Engineer: The target is the phage gp6-like head-tail connector protein from Snodgrassella alvi.

Target sequence: MSIVALSEVKQHLRYDDSESDVILELYINAAEAFIKKYLNQTDVDLSNIAIKQAALLLIGHWDADRNGGSSELPNGQHLPSAVLALLEPFRMPLVV

Starting minibinder: SLYEREKYKKNISLVIEVIKKEDIPPEVLLKIRDSPEFNKMLKDAGKNDSPVEEFMALVKKYQ

Backbone model:
């Protein structure tokens, strides 16, 4: 079960055809893997609405960035601030 | 042609299934997204006899 369904992504980004489906599926899997790693927890409920919204925002960021010619690596340093805000309550505290 | 359109759909579905099945790191997936080889593979998907093999070669290239 994926973090978000393809239909949810297409509704969010307003796609009405299937020409981008493989790219959107690629984004869905990349976002899920990234969020799981970023939260650093095995017990996180990925169906949580805030986590799903963060995934949708991240996917939208990558989709928009592809057309802008900017190429950024998904290493955690270039996350949109809204994605970070939605994910912070679920992130494992590291030091404090 | 109808044949090429159906082959395109089948090949795209096979690649999507690989993406879902393999635990590919997100940084690798984004490099594949930007690669000219992947974009050509999608454009030529209606004529491709080995789409899974070609996609997995890209995964290995960028890992």
């Amino acid at each position: 079960m994926s973090i978000v369904a393809l239909s949810e992504v297409k509704q969010h980004l307003r796609y009405d055809d299937s020409e981008s489906d493989v790219i959107l599926e690629l984004y869905i899997n990349a976002a899920e893997a990234f969020i799981k790693k970023y939260l650093n927890q095995t017990d996180v409920d990925l169906s949580n609405i805030a986590i799903k919204q963060a995934a949708l925002l991240l996917i939208g960021h990558w989709d928009a960035d592809r057309n802008g010619g900017s190429s950024e690596l998904p290493n955690g340093q270039h996350l949109p601030s809204a994605v970070l805000a939605l994910l912070e309550p679920f992130r494992m505290p590291l030091v404090v | 042609s109808l044949y090429e359109r159906e082959k395109y759909k089948k090949n795209i579905s096979l690649v999507i299934e690989v993406i879902k099945k393999e635990d590919i790191p997100p940084e690798v997936l984004l490099k594949i997204r930007d690669s000219p080889e992947f974009n050509k593979m999608l454009k030529d998907a209606g004529k491709n006899d080995s789409p899974v093999e070609e996609f997995m070669a890209l995964v290995k290239k960028y890992q």

Analyst: All structures and outcomes here are computed, not measured in experiments.

Engineer: The first candidate changes the binder's Y to R at position 8 and L to I at position 58. How does it fare?

Analyst: The pair is predicted to be helpful and becomes the template. In the binder's first helix, R8 only grazes target E19, as Y8 does, though its positive charge may suit that acidic neighbour. Position 58, in the fourth helix, has no lasting target contact either way.

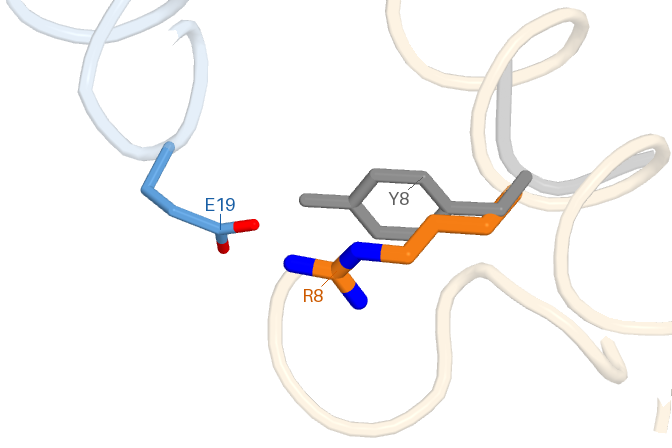
Y to R at position 8 beside target E19, with the old side chain gray, the new one orange and the target blue. Throughout, dashed lines are the polar contacts of just the one model drawn; the text goes by what most predictions agree on, which may be fewer bonds.

Engineer: What about E to M at position 4 and E to K at position 22?

Analyst: This is a better predicted binder, and the new template. Neither the first-helix nor the loop position holds onto the target, before or after, but binder I19 gains a backbone hydrogen bond to target N29. Shedding two negative charges might suit the acidic target surface.

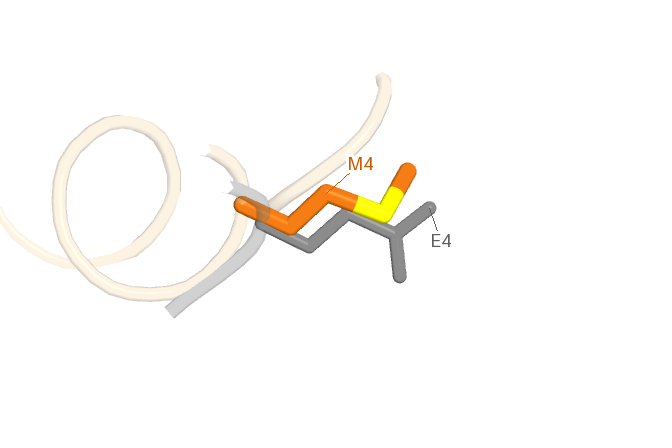
E to M at position 4, with no target residue close enough to draw.

Engineer: And K to R at both positions 10 and 31?

Analyst: That is predicted to be harmless, with no gain, so the template stays. These sites in the first and second helices keep their charge and still lack steady target contacts. Binder N39 loses its hydrogen bond to target R66, apparently at little cost.

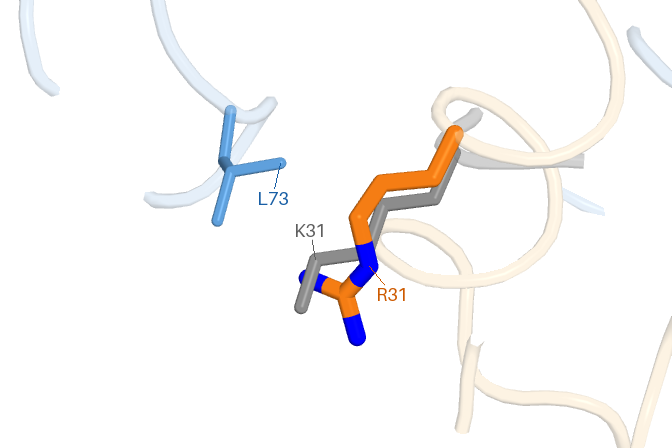
K to R at position 31, with target L73.

Engineer: Suppose we change R to L at position 8, L to M at position 30 and N to S at position 39?

Analyst: Together they are expected to hurt badly, leaving no reliable binding mode. In the template, R8 forms a salt bridge with target E19, L30 rests against target Y27 and W62, and N39 hydrogen-bonds to target R66. Leucine cannot make that salt bridge, but any of the mutations could contribute.

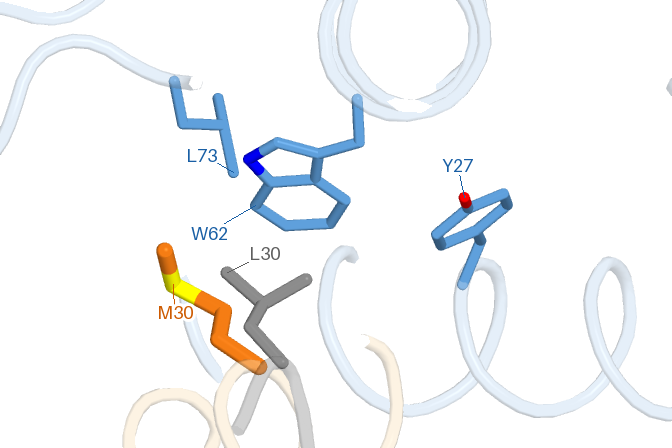
L to M at position 30, overlaid on the template's pose, with target Y27, W62 and L73.

Engineer: How about E to A at position 6 with K to R at position 31?

Analyst: A much weaker binder is expected, with its placement uncertain. Neither original residue engages the target steadily, so contacts don't explain this. R31 is tolerated alongside R10, which casts suspicion on A6 in the first helix without proving it responsible.

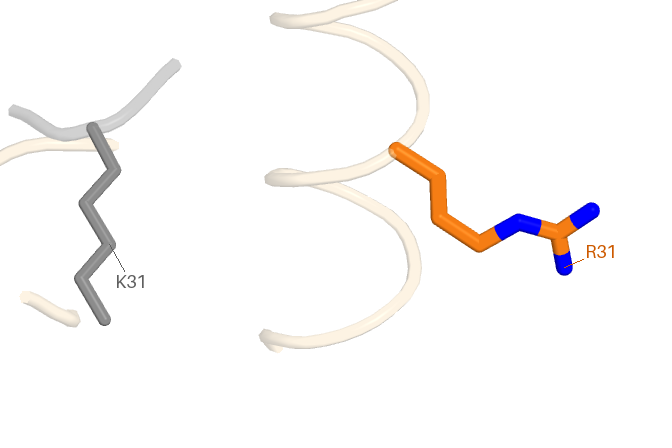
K to R at position 31, overlaid on the template's pose, with no target residue in range.

Engineer: What do I to G at position 16 and P to M at position 26 do?

Analyst: They are predicted to be very harmful. Binder I16 lies against target V22 and E25; glycine loses both contacts and may loosen the first helix. In the second helix, M26 trades proline's contacts with target A30, A33 and F34 for target W62. Binder I19 and L30 also lose packing, while L42 gains target I23.

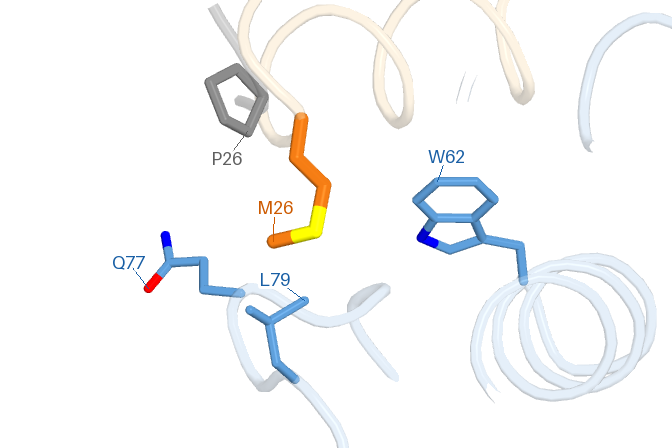
P to M at position 26, with the old binder overlaid on the new pose, beside target W62, Q77 and L79.

Engineer: And R to Q at position 33 with F to P at position 38?

Analyst: This is a far poorer predicted binder, with no dependable docking arrangement. Binder R33, in the second helix, lies along target Y27 and R66 and hydrogen-bonds to the backbone of target W62; glutamine is shorter and uncharged. Proline removes the ring that meets target I23 and may disrupt the binder's third helix.

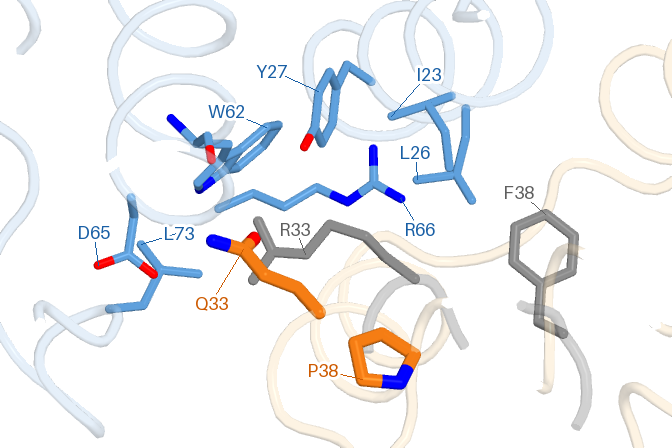
R to Q at position 33 and F to P at position 38, overlaid on the template's pose, with target residues including I23, Y27, W62 and R66.

Engineer: What happens with L to Y at position 30 and F to M at position 38?

Analyst: The combination is expected to hurt greatly. The bulkier Y30 keeps target W62 but exchanges target Y27 for P74 and N75. M38 loses phenylalanine's hold on target I23, merely brushing target V22 and L26. New contacts from binder I16, I19 and R33 apparently cannot compensate.

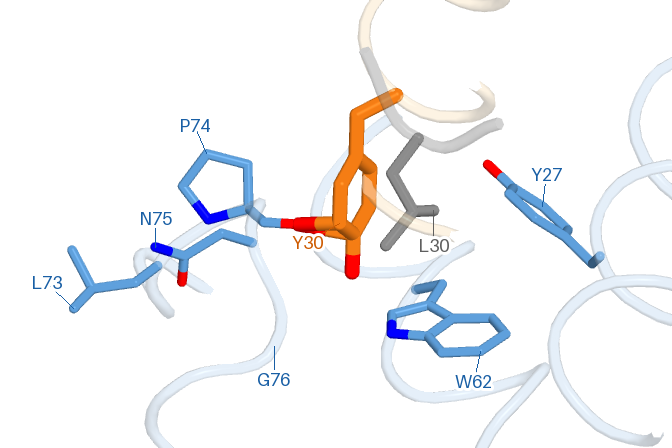
L to Y at position 30, with target residues including Y27, W62, P74 and N75.

Engineer: How about I to V at position 32 and S to N at position 50?

Analyst: A weaker binder is expected. Neither site, in the second helix and a loop respectively, has a persistent target contact before or after, so the interface offers no explanation.

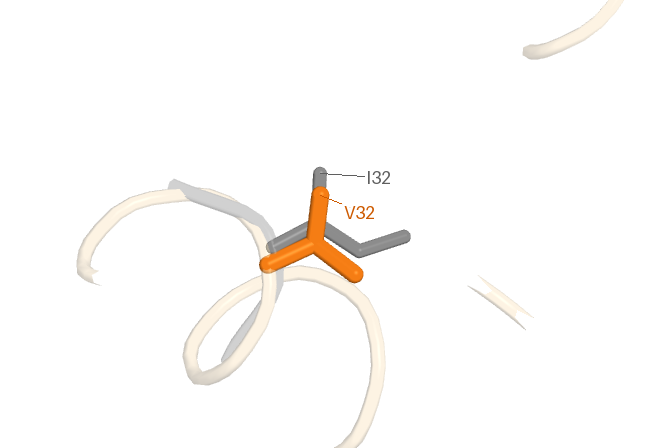
I to V at position 32, with no target residue nearby.

Engineer: Consider K to E at position 9, K to Y at position 22 and K to R at position 31.

Analyst: That set is predicted to be harmful. None of these residues, old or new, steadily touches the target. Binder L42 gains target I23, but the hydrogen bonds from binder I19 to target N29 and binder N39 to target R66 disappear. Losing positive charge may also matter.

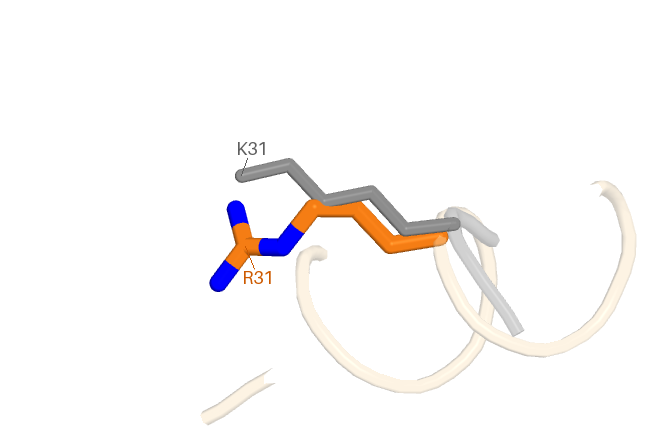
K to R at position 31, with no target residue within drawing distance.

Engineer: What about I to L at position 12, L to A at position 14 and L to M at position 29?

Analyst: These are expected to help, and the candidate becomes the template. In the first helix, L12 settles against target V22, which isoleucine only skims; position 14 stays off the interface. In the second, M29 keeps target L26 and A30, gives up target N29 and reaches target Y27 and W62. Its long, flexible side chain may fit that aromatic patch, though the credit cannot be divided. Binder K22 also gains a backbone hydrogen bond to target N29, while binder L30 loses target Y27.

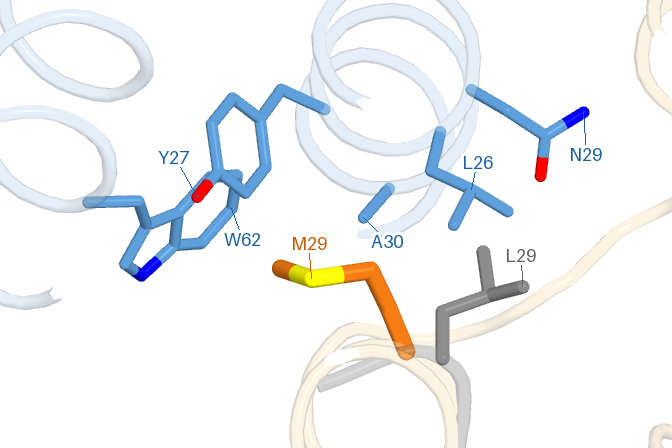
L to M at position 29, with target L26, Y27, N29, A30 and W62.

Engineer: And I to H at position 16 with R to H at position 33?

Analyst: The result is a much poorer predicted binder that cannot be placed reliably. Template I16 contacts target D21, V22 and E25, while R33 now adds a hydrogen bond to target Y27 and a salt bridge to target D65. Histidine is more polar than isoleucine and lacks arginine's reach and dependable charge, so either mutation could be costly.

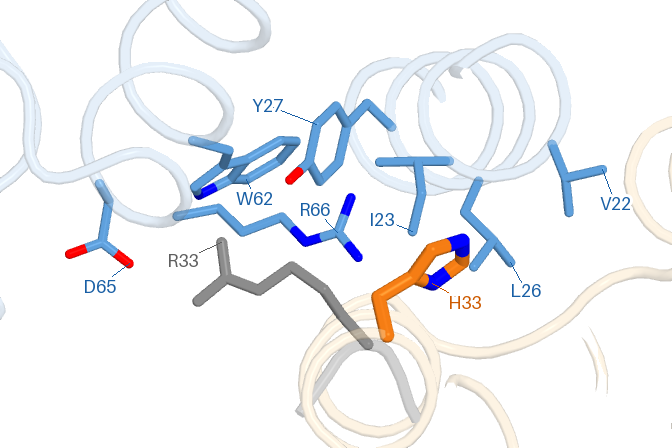
R to H at position 33, overlaid on the template's pose, with target residues including Y27, W62, D65 and R66.

Engineer: How do I to L at position 16 and D to F at position 23 compare?

Analyst: They are predicted to be harmless, but bring no improvement and are not kept. L16 retains target D21 and E25 while losing V22. Loop residue F23 leans on target A33, which aspartate only brushes. Position 16 seems to accept another branched hydrophobic residue.

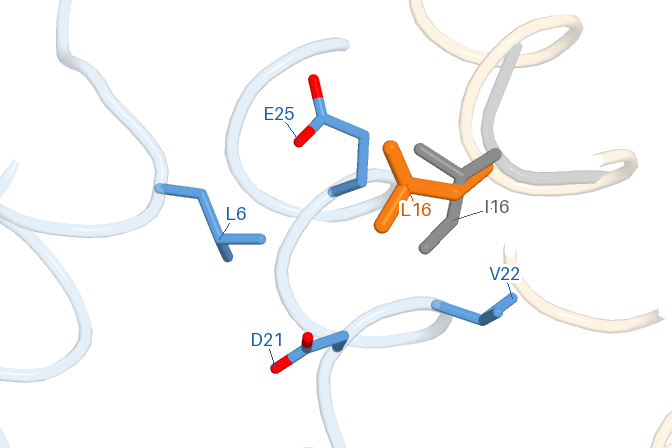
I to L at position 16, with target L6, D21, V22 and E25.

Engineer: What of D to N at position 23 and L to Y at position 42?

Analyst: Predicted binding is about unchanged, so the template stands. N23, like aspartate, only skirts target N29 and A33. In the third helix, Y42 keeps target V22 but trades target I23 for a hydrogen bond to the backbone of target E19, perhaps an even exchange.

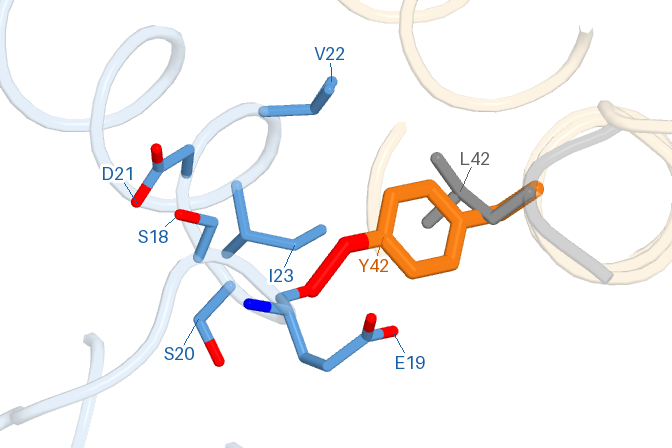
L to Y at position 42, with target residues including E19, V22 and I23.

Engineer: Suppose R to F at position 8, D to L at position 23 and N to Q at position 39?

Analyst: These are predicted to be severely harmful, with no trustworthy complex. Template D23 and N39 make only glancing contacts, whereas R8 pairs with target E19. Losing that salt bridge is a plausible cause, as with L8, though neither candidate isolates it.

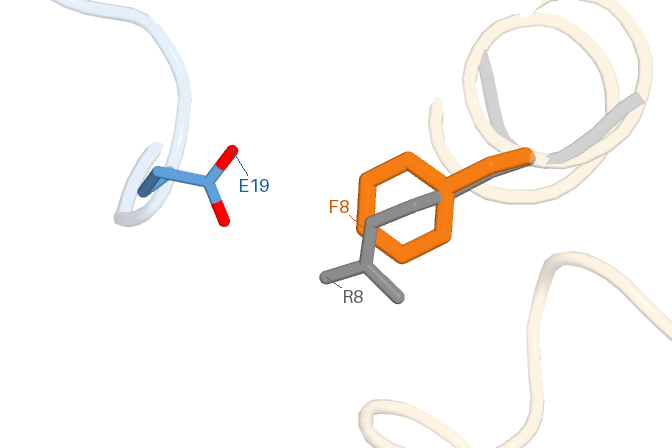
R to F at position 8, overlaid on the template's pose, with target E19.

Engineer: And P to M at position 26 with I to L at position 32?

Analyst: They are expected neither to help nor to hurt, and are not carried forward. M26 keeps target W62 and exchanges target A30 and F34 for Q77, while L32 meets target L26 more firmly than isoleucine does. This tolerance suggests glycine drives the earlier loss with G16 and M26, although the templates differ.

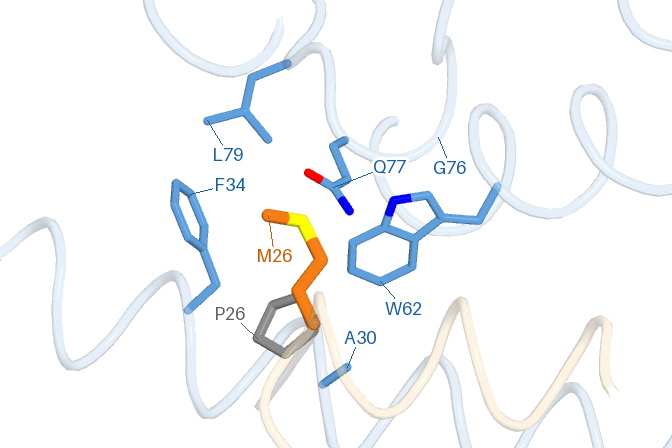
P to M at position 26, with target residues including A30, F34, W62 and Q77.

Engineer: Which design comes out best?

Analyst: The template carrying M4, R8, L12, A14, K22, M29 and I58 is a far better predicted binder than the start, with a confidently modelled interface.

Its sequence is: SLYMREKRKKNLSAVIEVIKKKDIPPEVMLKIRDSPEFNKMLKDAGKNDSPVEEFMAIVKKYQ

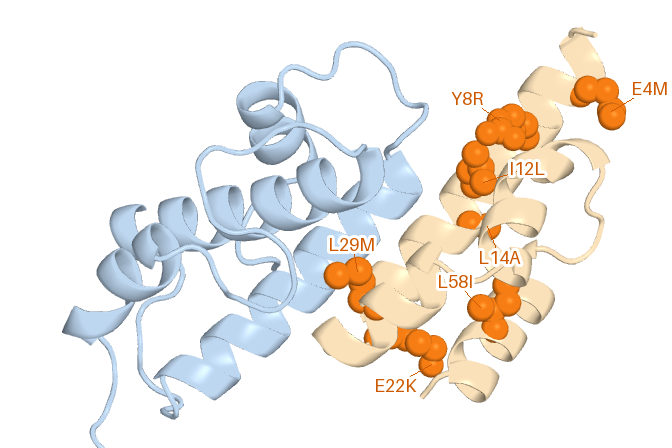
The final complex, with the target pale blue, the binder pale orange and side chains that differ from the start as orange spheres.

Engineer: What does this target want from a binder?

Analyst: The predictions favor hydrophobic side chains along the target helix bearing V22, I23, L26, Y27 and A30. Binder L12, I16, I19, P26, M29, F38 and L42 supply them, with P26 and M29 also reaching target W62. Arginine is favored at binder position 8 for target E19, and at 33 for target Y27, W62 and D65. The binder's backbone at 19, 22 and 24 hydrogen-bonds to target N29.

Binder positions 23, 26 and 42 appear to allow some variation. Judging from combined mutations, the predictions argue against losing either arginine, putting glycine or histidine at 16, or replacing L30 or F38.